Q: The target is a plasmid stabilization protein from unclassified Elusimicrobiota, and the binder is a nanobody.

Target: MPSRGLFFSPRSRRDLKALSRRDQEAILSDIESLASGAGLPAPPKVRKLKNVPNLHRLRTGDYRTIFRLTPGGIFILRVVPRKEFERALSRLWT

Starting nanobody: QVQLVESGGGLVQVGGSLRLSCVVSGSISNYLKQGWYRQAPGKRREMVADIFVVGFTRYAGSVKGRFTISRDNAKKTSYLQMNNVKPEDTGVYYCRLFNGRSYWGQGTQVTVSS

Predicted complex (target, then binder):
């Protein structure tokens, strides 16, 4: 599991760059921990999303990182404020 | 297979400057960060500087303001510019690439002399 790739979508890169230094550091540190671990952290830190295979969200303070876990690796799709999470999630499925 | 090769280590006088380089070879298209770590005799290996794929940089408090990490994307090379070096900067410097797995170079010795 730890030997898998870690990918950032173009949108997730823009999401991160728009954040404060403090928030970027916290989120990137959590992503590093996610990629290093033998398994996913338990709720409420990481939660598998209903009705979508291999789609999860990582909680870092007021932010949510939406990622897909596949045999090929961890794909970071979006990094959004908690209040925008449901909108961001719905747009990934349209 | 990914390989990391450091260069640029050596002797440097207190207050001087030195630039370390780390060339990444092999097939790697995705990663979270590259970084520099160091280990002095009898001490644990410690983080010195990280540069994340999104451009964010992070430094150990002891080197902040004196060291600068940078990356040349075209050459797949990271650099550690060490300015105003101090005796406590002496150690073996390792570059690291992290993509869910850590890849390490063999290390390059930096020795700060008065």

Where do they meet?

A: The target offers a loop at Ser3 to Gly5, a hydrophobic strand at Leu6 to Phe8, and helical residues between Arg13 and Ser36. Numbering runs sequentially along each chain, without an antibody scheme. All structures, and all verdicts on whether binding rises, falls or holds, are computed rather than measured. Each variant is compared with the parent sequence, meaning the best design so far.

Q: What does Y31L+L32I+V54P do?

A: Computed binding goes down sharply. In the parent sequence, CDR1's Tyr31 grazes target Leu6, its neighbour Leu32 meets target Leu6, Phe8 and Glu32, and CDR2's Val54 meets target Arg13 and Leu28. The variant cannot be placed reliably, and no single swap can be blamed.

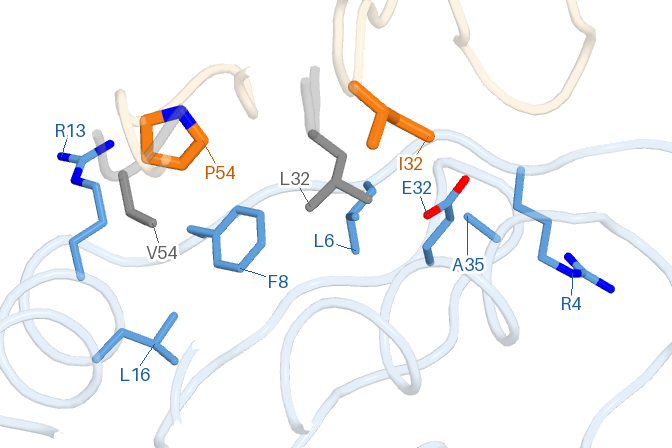
L32I+V54P near target Leu6, Phe8 and Arg13, with old side chains gray, new ones orange and target residues blue. Only one of the repeated predictions is pictured each time, with dashes for its possible hydrogen bonds; the text counts only contacts that most of the models share.

Q: What about F52I+V53W, in CDR2?

A: This is expected to be a much weaker binder. Binder Phe52 and Val53 normally rest on target Leu28 and Phe8 respectively, but now no trustworthy complex emerges. Losing the ring, crowding by tryptophan, or both may be responsible.

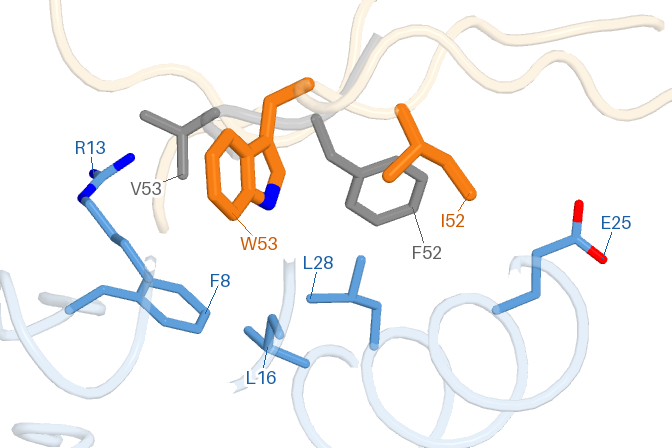
F52I+V53W beside target Phe8, Arg13 and Leu28.

Q: And L32N alone?

A: The modelled interface deteriorates severely, leaving the binder's position uncertain. Asparagine is about leucine's size but polar, so it probably suits the greasy surface of target Leu6 and Phe8 poorly.

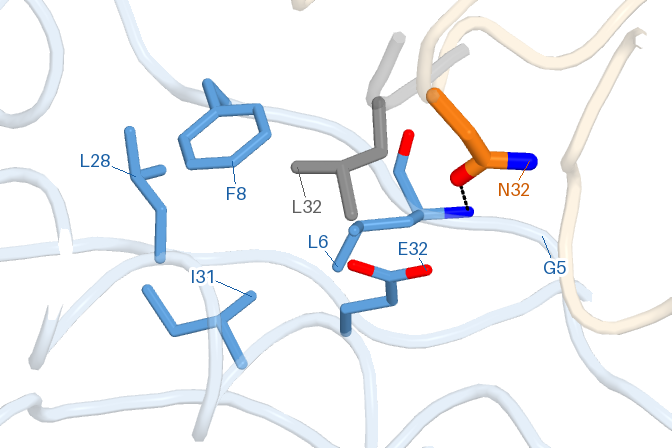
L32N among target Leu6, Phe8 and Glu32.

Q: How does L32F fare?

A: Computed binding goes up, and Phe32 joins the parent sequence. The ring keeps leucine's contacts and also reaches target Leu28 and Ile31, apparently filling the hydrophobic space between strand and helix. Binder Asn30 and Asn99 gain hydrogen bonds to target Leu6's backbone, while binder Arg58 and Phe98 lose contact with target Ser29 and Ser36 respectively.

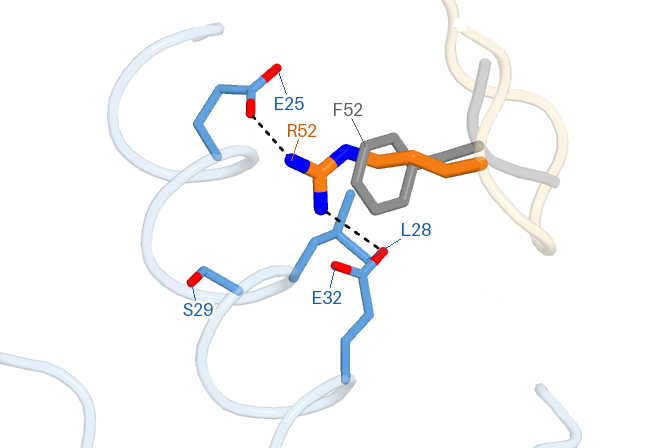
F52R beside target Glu25, Leu28 and Glu32.

Q: What happens with N30V+F52R+G100T, made from the starting nanobody just before L32F?

A: Computed binding drops far below the start, with no dependable structure. Originally, binder Asn30 lies against target Phe7, and CDR3's Gly100 skims target Arg4 and Ala35. Arginine may be a poor partner for target Leu28 despite the acidic residues nearby, but its effect is not isolated.

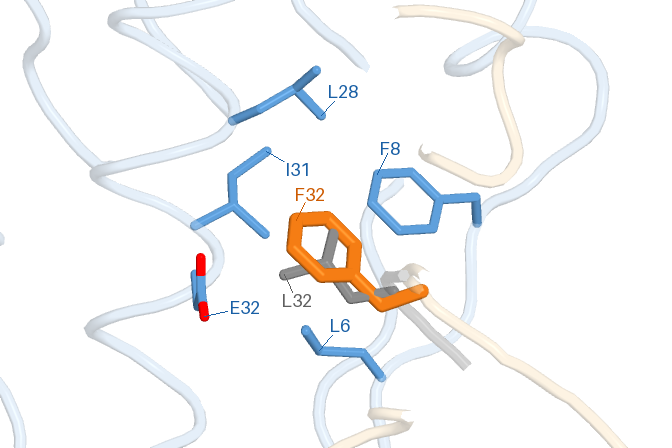
L32F among target Leu6, Phe8, Leu28 and Ile31.

Q: From the Phe32 parent sequence, what does F32I+F56N give?

A: A far weaker binder is expected, and its placement is unresolved. Both the Phe32 ring and that of CDR2's Phe56, which spans target Arg21, Gln24, Glu25 and Leu28, are removed. The loss of hydrophobic surface is a plausible cause.

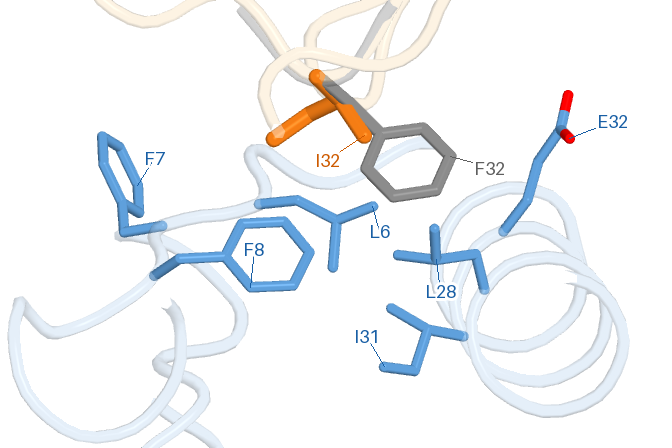
F32I near target Leu6, Phe8 and Ile31.

Q: What about V54T?

A: The modelled interface improves, so Thr54 is kept. Valine touches target Arg13 and Leu28, whereas threonine touches target Leu16 and hydrogen-bonds to Gln24. Their shapes are similar, which suggests that the hydroxyl adds a polar contact without needing more room.

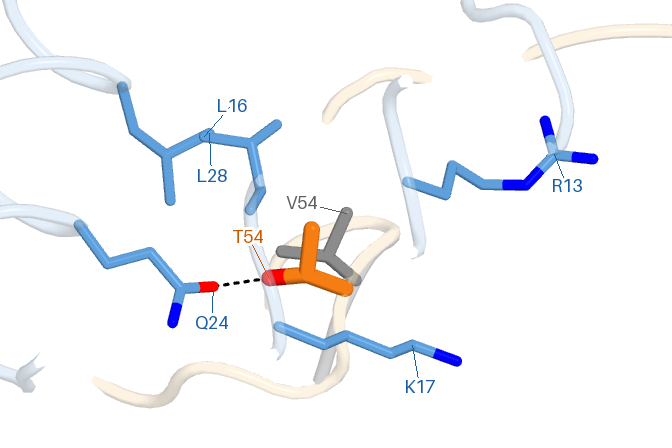
V54T beside target Arg13, Leu16 and Gln24.

Q: And T54Q+G100L?

A: Computed binding falls steeply. In the parent sequence, Thr54 bonds to target Gln24 and Gly100's backbone to target Ser3. Larger side chains might disturb either, but the model is too uncertain to show how.

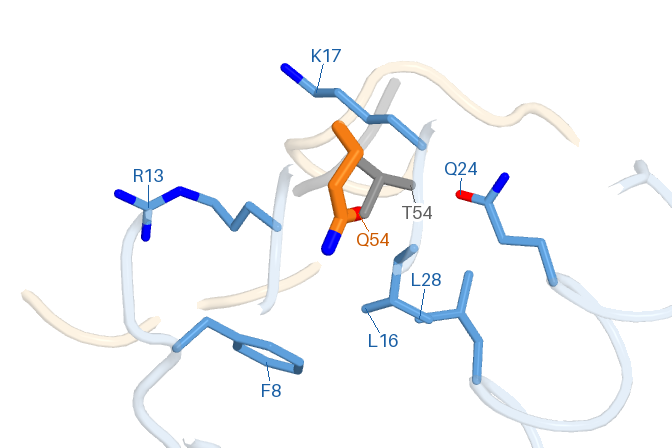
T54Q, laid onto the parent sequence's pose, near target Leu16, Lys17 and Gln24.

Q: What does F52Y do?

A: Computed binding is essentially unchanged, and the parent sequence keeps Phe52. Either ring lies against target Leu28, so the hydroxyl seems tolerated without adding anything here.

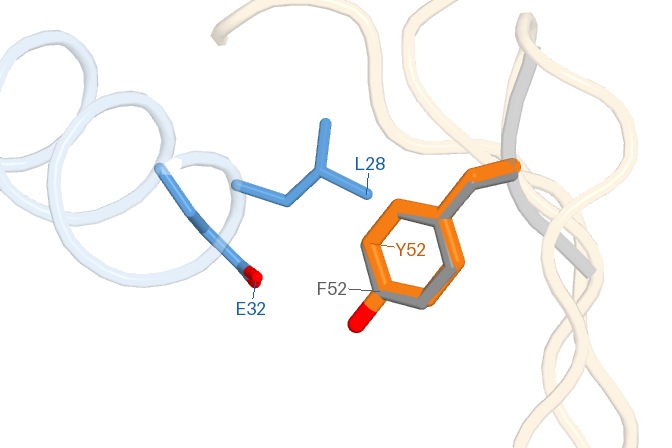
F52Y beside target Leu28 and Glu32.

Q: How about V53P?

A: The modelled interface deteriorates greatly. Valine sits against target Phe8, while proline only brushes target Arg13. Binder Asn30 also loses its bond to target Leu6, and binder Phe56 its contact with target Gln24, so proline's constrained backbone may disturb the wider fit.

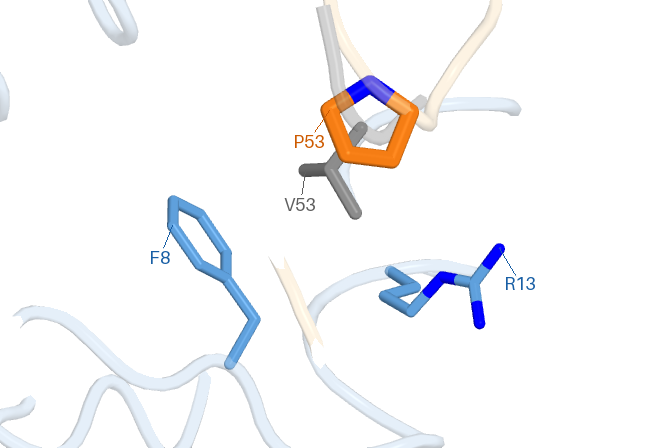
V53P beside target Phe8 and Arg13.

Q: And F52Y+F56L?

A: This is expected to be a stronger binder, and both swaps carry forward. Tyr52 stays on target Leu28, while Leu56 keeps target Arg21 and Glu25 but gives up Gln24 and Leu28. Since F52Y alone is neutral, the gain probably involves Leu56 or the pairing, though the contacts do not explain it.

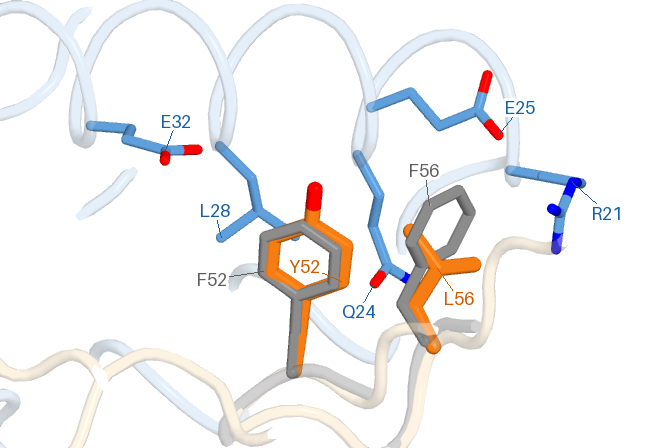
F52Y+F56L along target Arg21, Glu25, Leu28 and Glu32.

Q: What does G100A do in CDR3?

A: Computed binding goes down, so glycine stays. Alanine touches target Arg4 but loses the backbone hydrogen bond to target Ser3. Binder Asn99 trades its backbone-to-backbone bond with target Leu6 for another hydrogen bond and packing there, and binder Leu56 reaches target Gln24. Even a methyl group seems to shift the backbone pairing unfavourably.

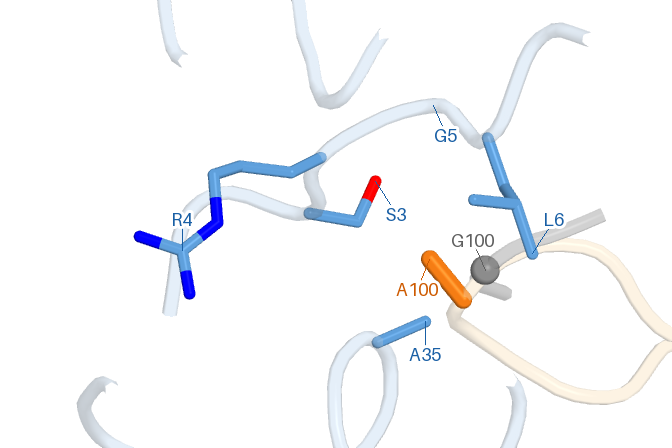
G100A beside target Ser3, Arg4 and Leu6.

Q: What about S29P+V53I+S102D?

A: The modelled interface improves, and all three enter the parent sequence. CDR1's Pro29 meets target Phe7, where serine has no stable contact. The longer Ile53 keeps target Phe8 and adds Arg13, while CDR3 position 102 makes no lasting contact either way. Elsewhere, binder Tyr52 hydrogen-bonds to target Glu32, binder Lys33 leans on that glutamate, and binder Thr54 reaches target Lys17, although binder Asn30 leaves target Phe7. The added packing may explain the gain, but no swap is isolated.

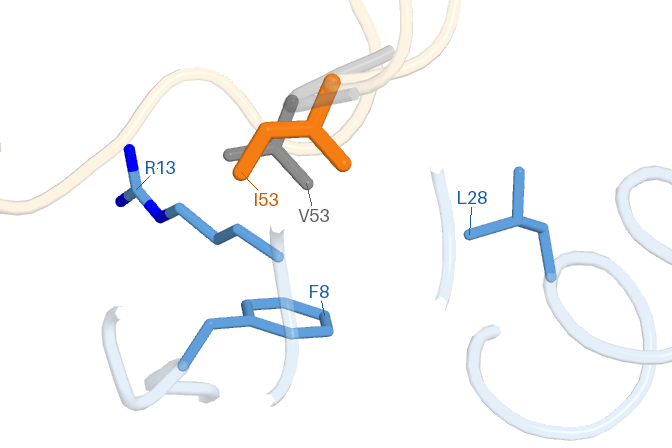
V53I among target Phe8, Arg13 and Leu28.

Q: How does N30Q+Y52H+L56F fare?

A: It is expected to be a much weaker binder. Gln30 touches target Phe7 and Phe8, bonding to the backbone of Phe8 instead of Leu6. His52 keeps target Leu28 but loses the Glu32 bond, and Phe56 lacks the contact leucine now makes with target Gln24. Binder Lys33 and Phe98 also lose packing against target Glu32 and Ser36 respectively. Together, these losses apparently outweigh the new strand contacts.

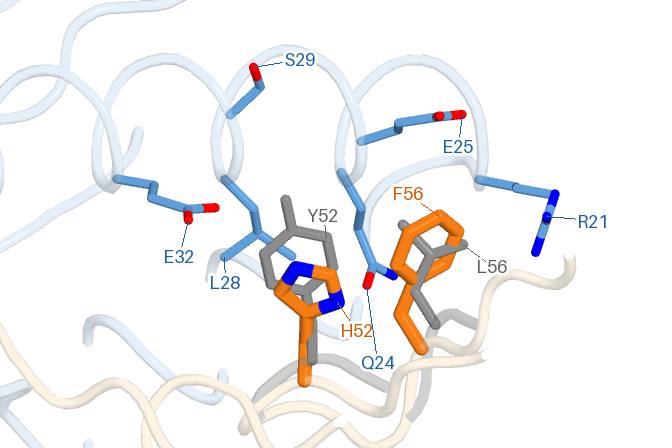
Y52H+L56F along target Gln24, Leu28 and Glu32.

Q: And Y52M+I53Q+F98H?

A: Computed binding goes down heavily, and no reliable arrangement is found. The swaps replace the partners of target Leu28 and Phe8, along with CDR3's Phe98, which covers target Glu32, Ala35 and Ser36. More polar residues at binder positions 53 and 98 may fit poorly, and methionine lacks tyrosine's hydroxyl.

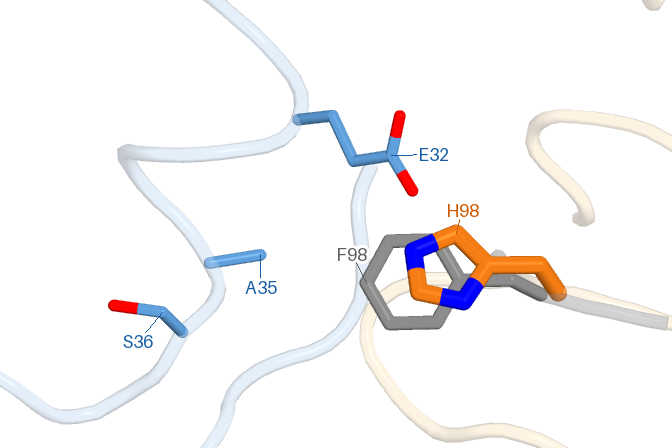
F98H beside target Glu32, Ala35 and Ser36.

Q: What does T57V+R58K do in CDR2?

A: Computed binding holds about level, and the parent sequence stands. Binder position 57 bonds to target Arg21 through its backbone, which valine preserves. Lysine, long and positive like arginine, still lies against target Glu25.

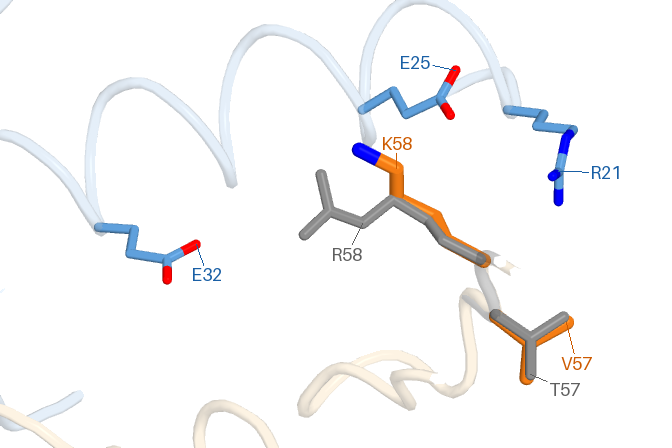
T57V+R58K near target Arg21, Glu25 and Glu32.

Q: Which design is best overall?

A: The one carrying S29P+L32F+F52Y+V53I+V54T+F56L+S102D. It has a confidently modelled interface and is expected to be a much stronger binder than the start.

Its sequence: QVQLVESGGGLVQVGGSLRLSCVVSGSIPNYFKQGWYRQAPGKRREMVADIYITGLTRYAGSVKGRFTISRDNAKKTSYLQMNNVKPEDTGVYYCRLFNGRDYWGQGTQVTVSS

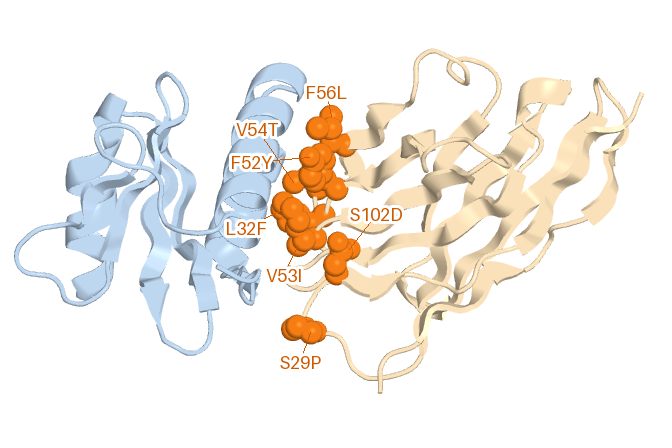
The final complex, with the target pale blue, the binder pale orange and side chains that differ from the start as orange spheres.

Q: What does this target want from a binder?

A: The predictions favour a hydrophobic centre ringed by hydrogen bonds. Single swaps give the clearest evidence: phenylalanine at binder position 32, reaching target Leu6, Phe8, Leu28 and Ile31, and small, polar threonine at binder position 54, bonding to target Gln24.

With less certainty, they favour binder Tyr52 against target Leu28 and Glu32, a branched hydrophobic residue at binder position 53 against target Phe8, binder Leu56 along the helix, and binder Pro29 on target Phe7. The best design also retains Lys33's salt bridge to target Glu32, Phe98's ring on the helix, and backbone-directed bonds from Asn30, Asn99 and Gly100. Binder positions 57 and 58 tolerate the conservative pair of swaps.

On the binder, the predictions argue against polar asparagine at 32, proline at 53, and even a small side chain at 100.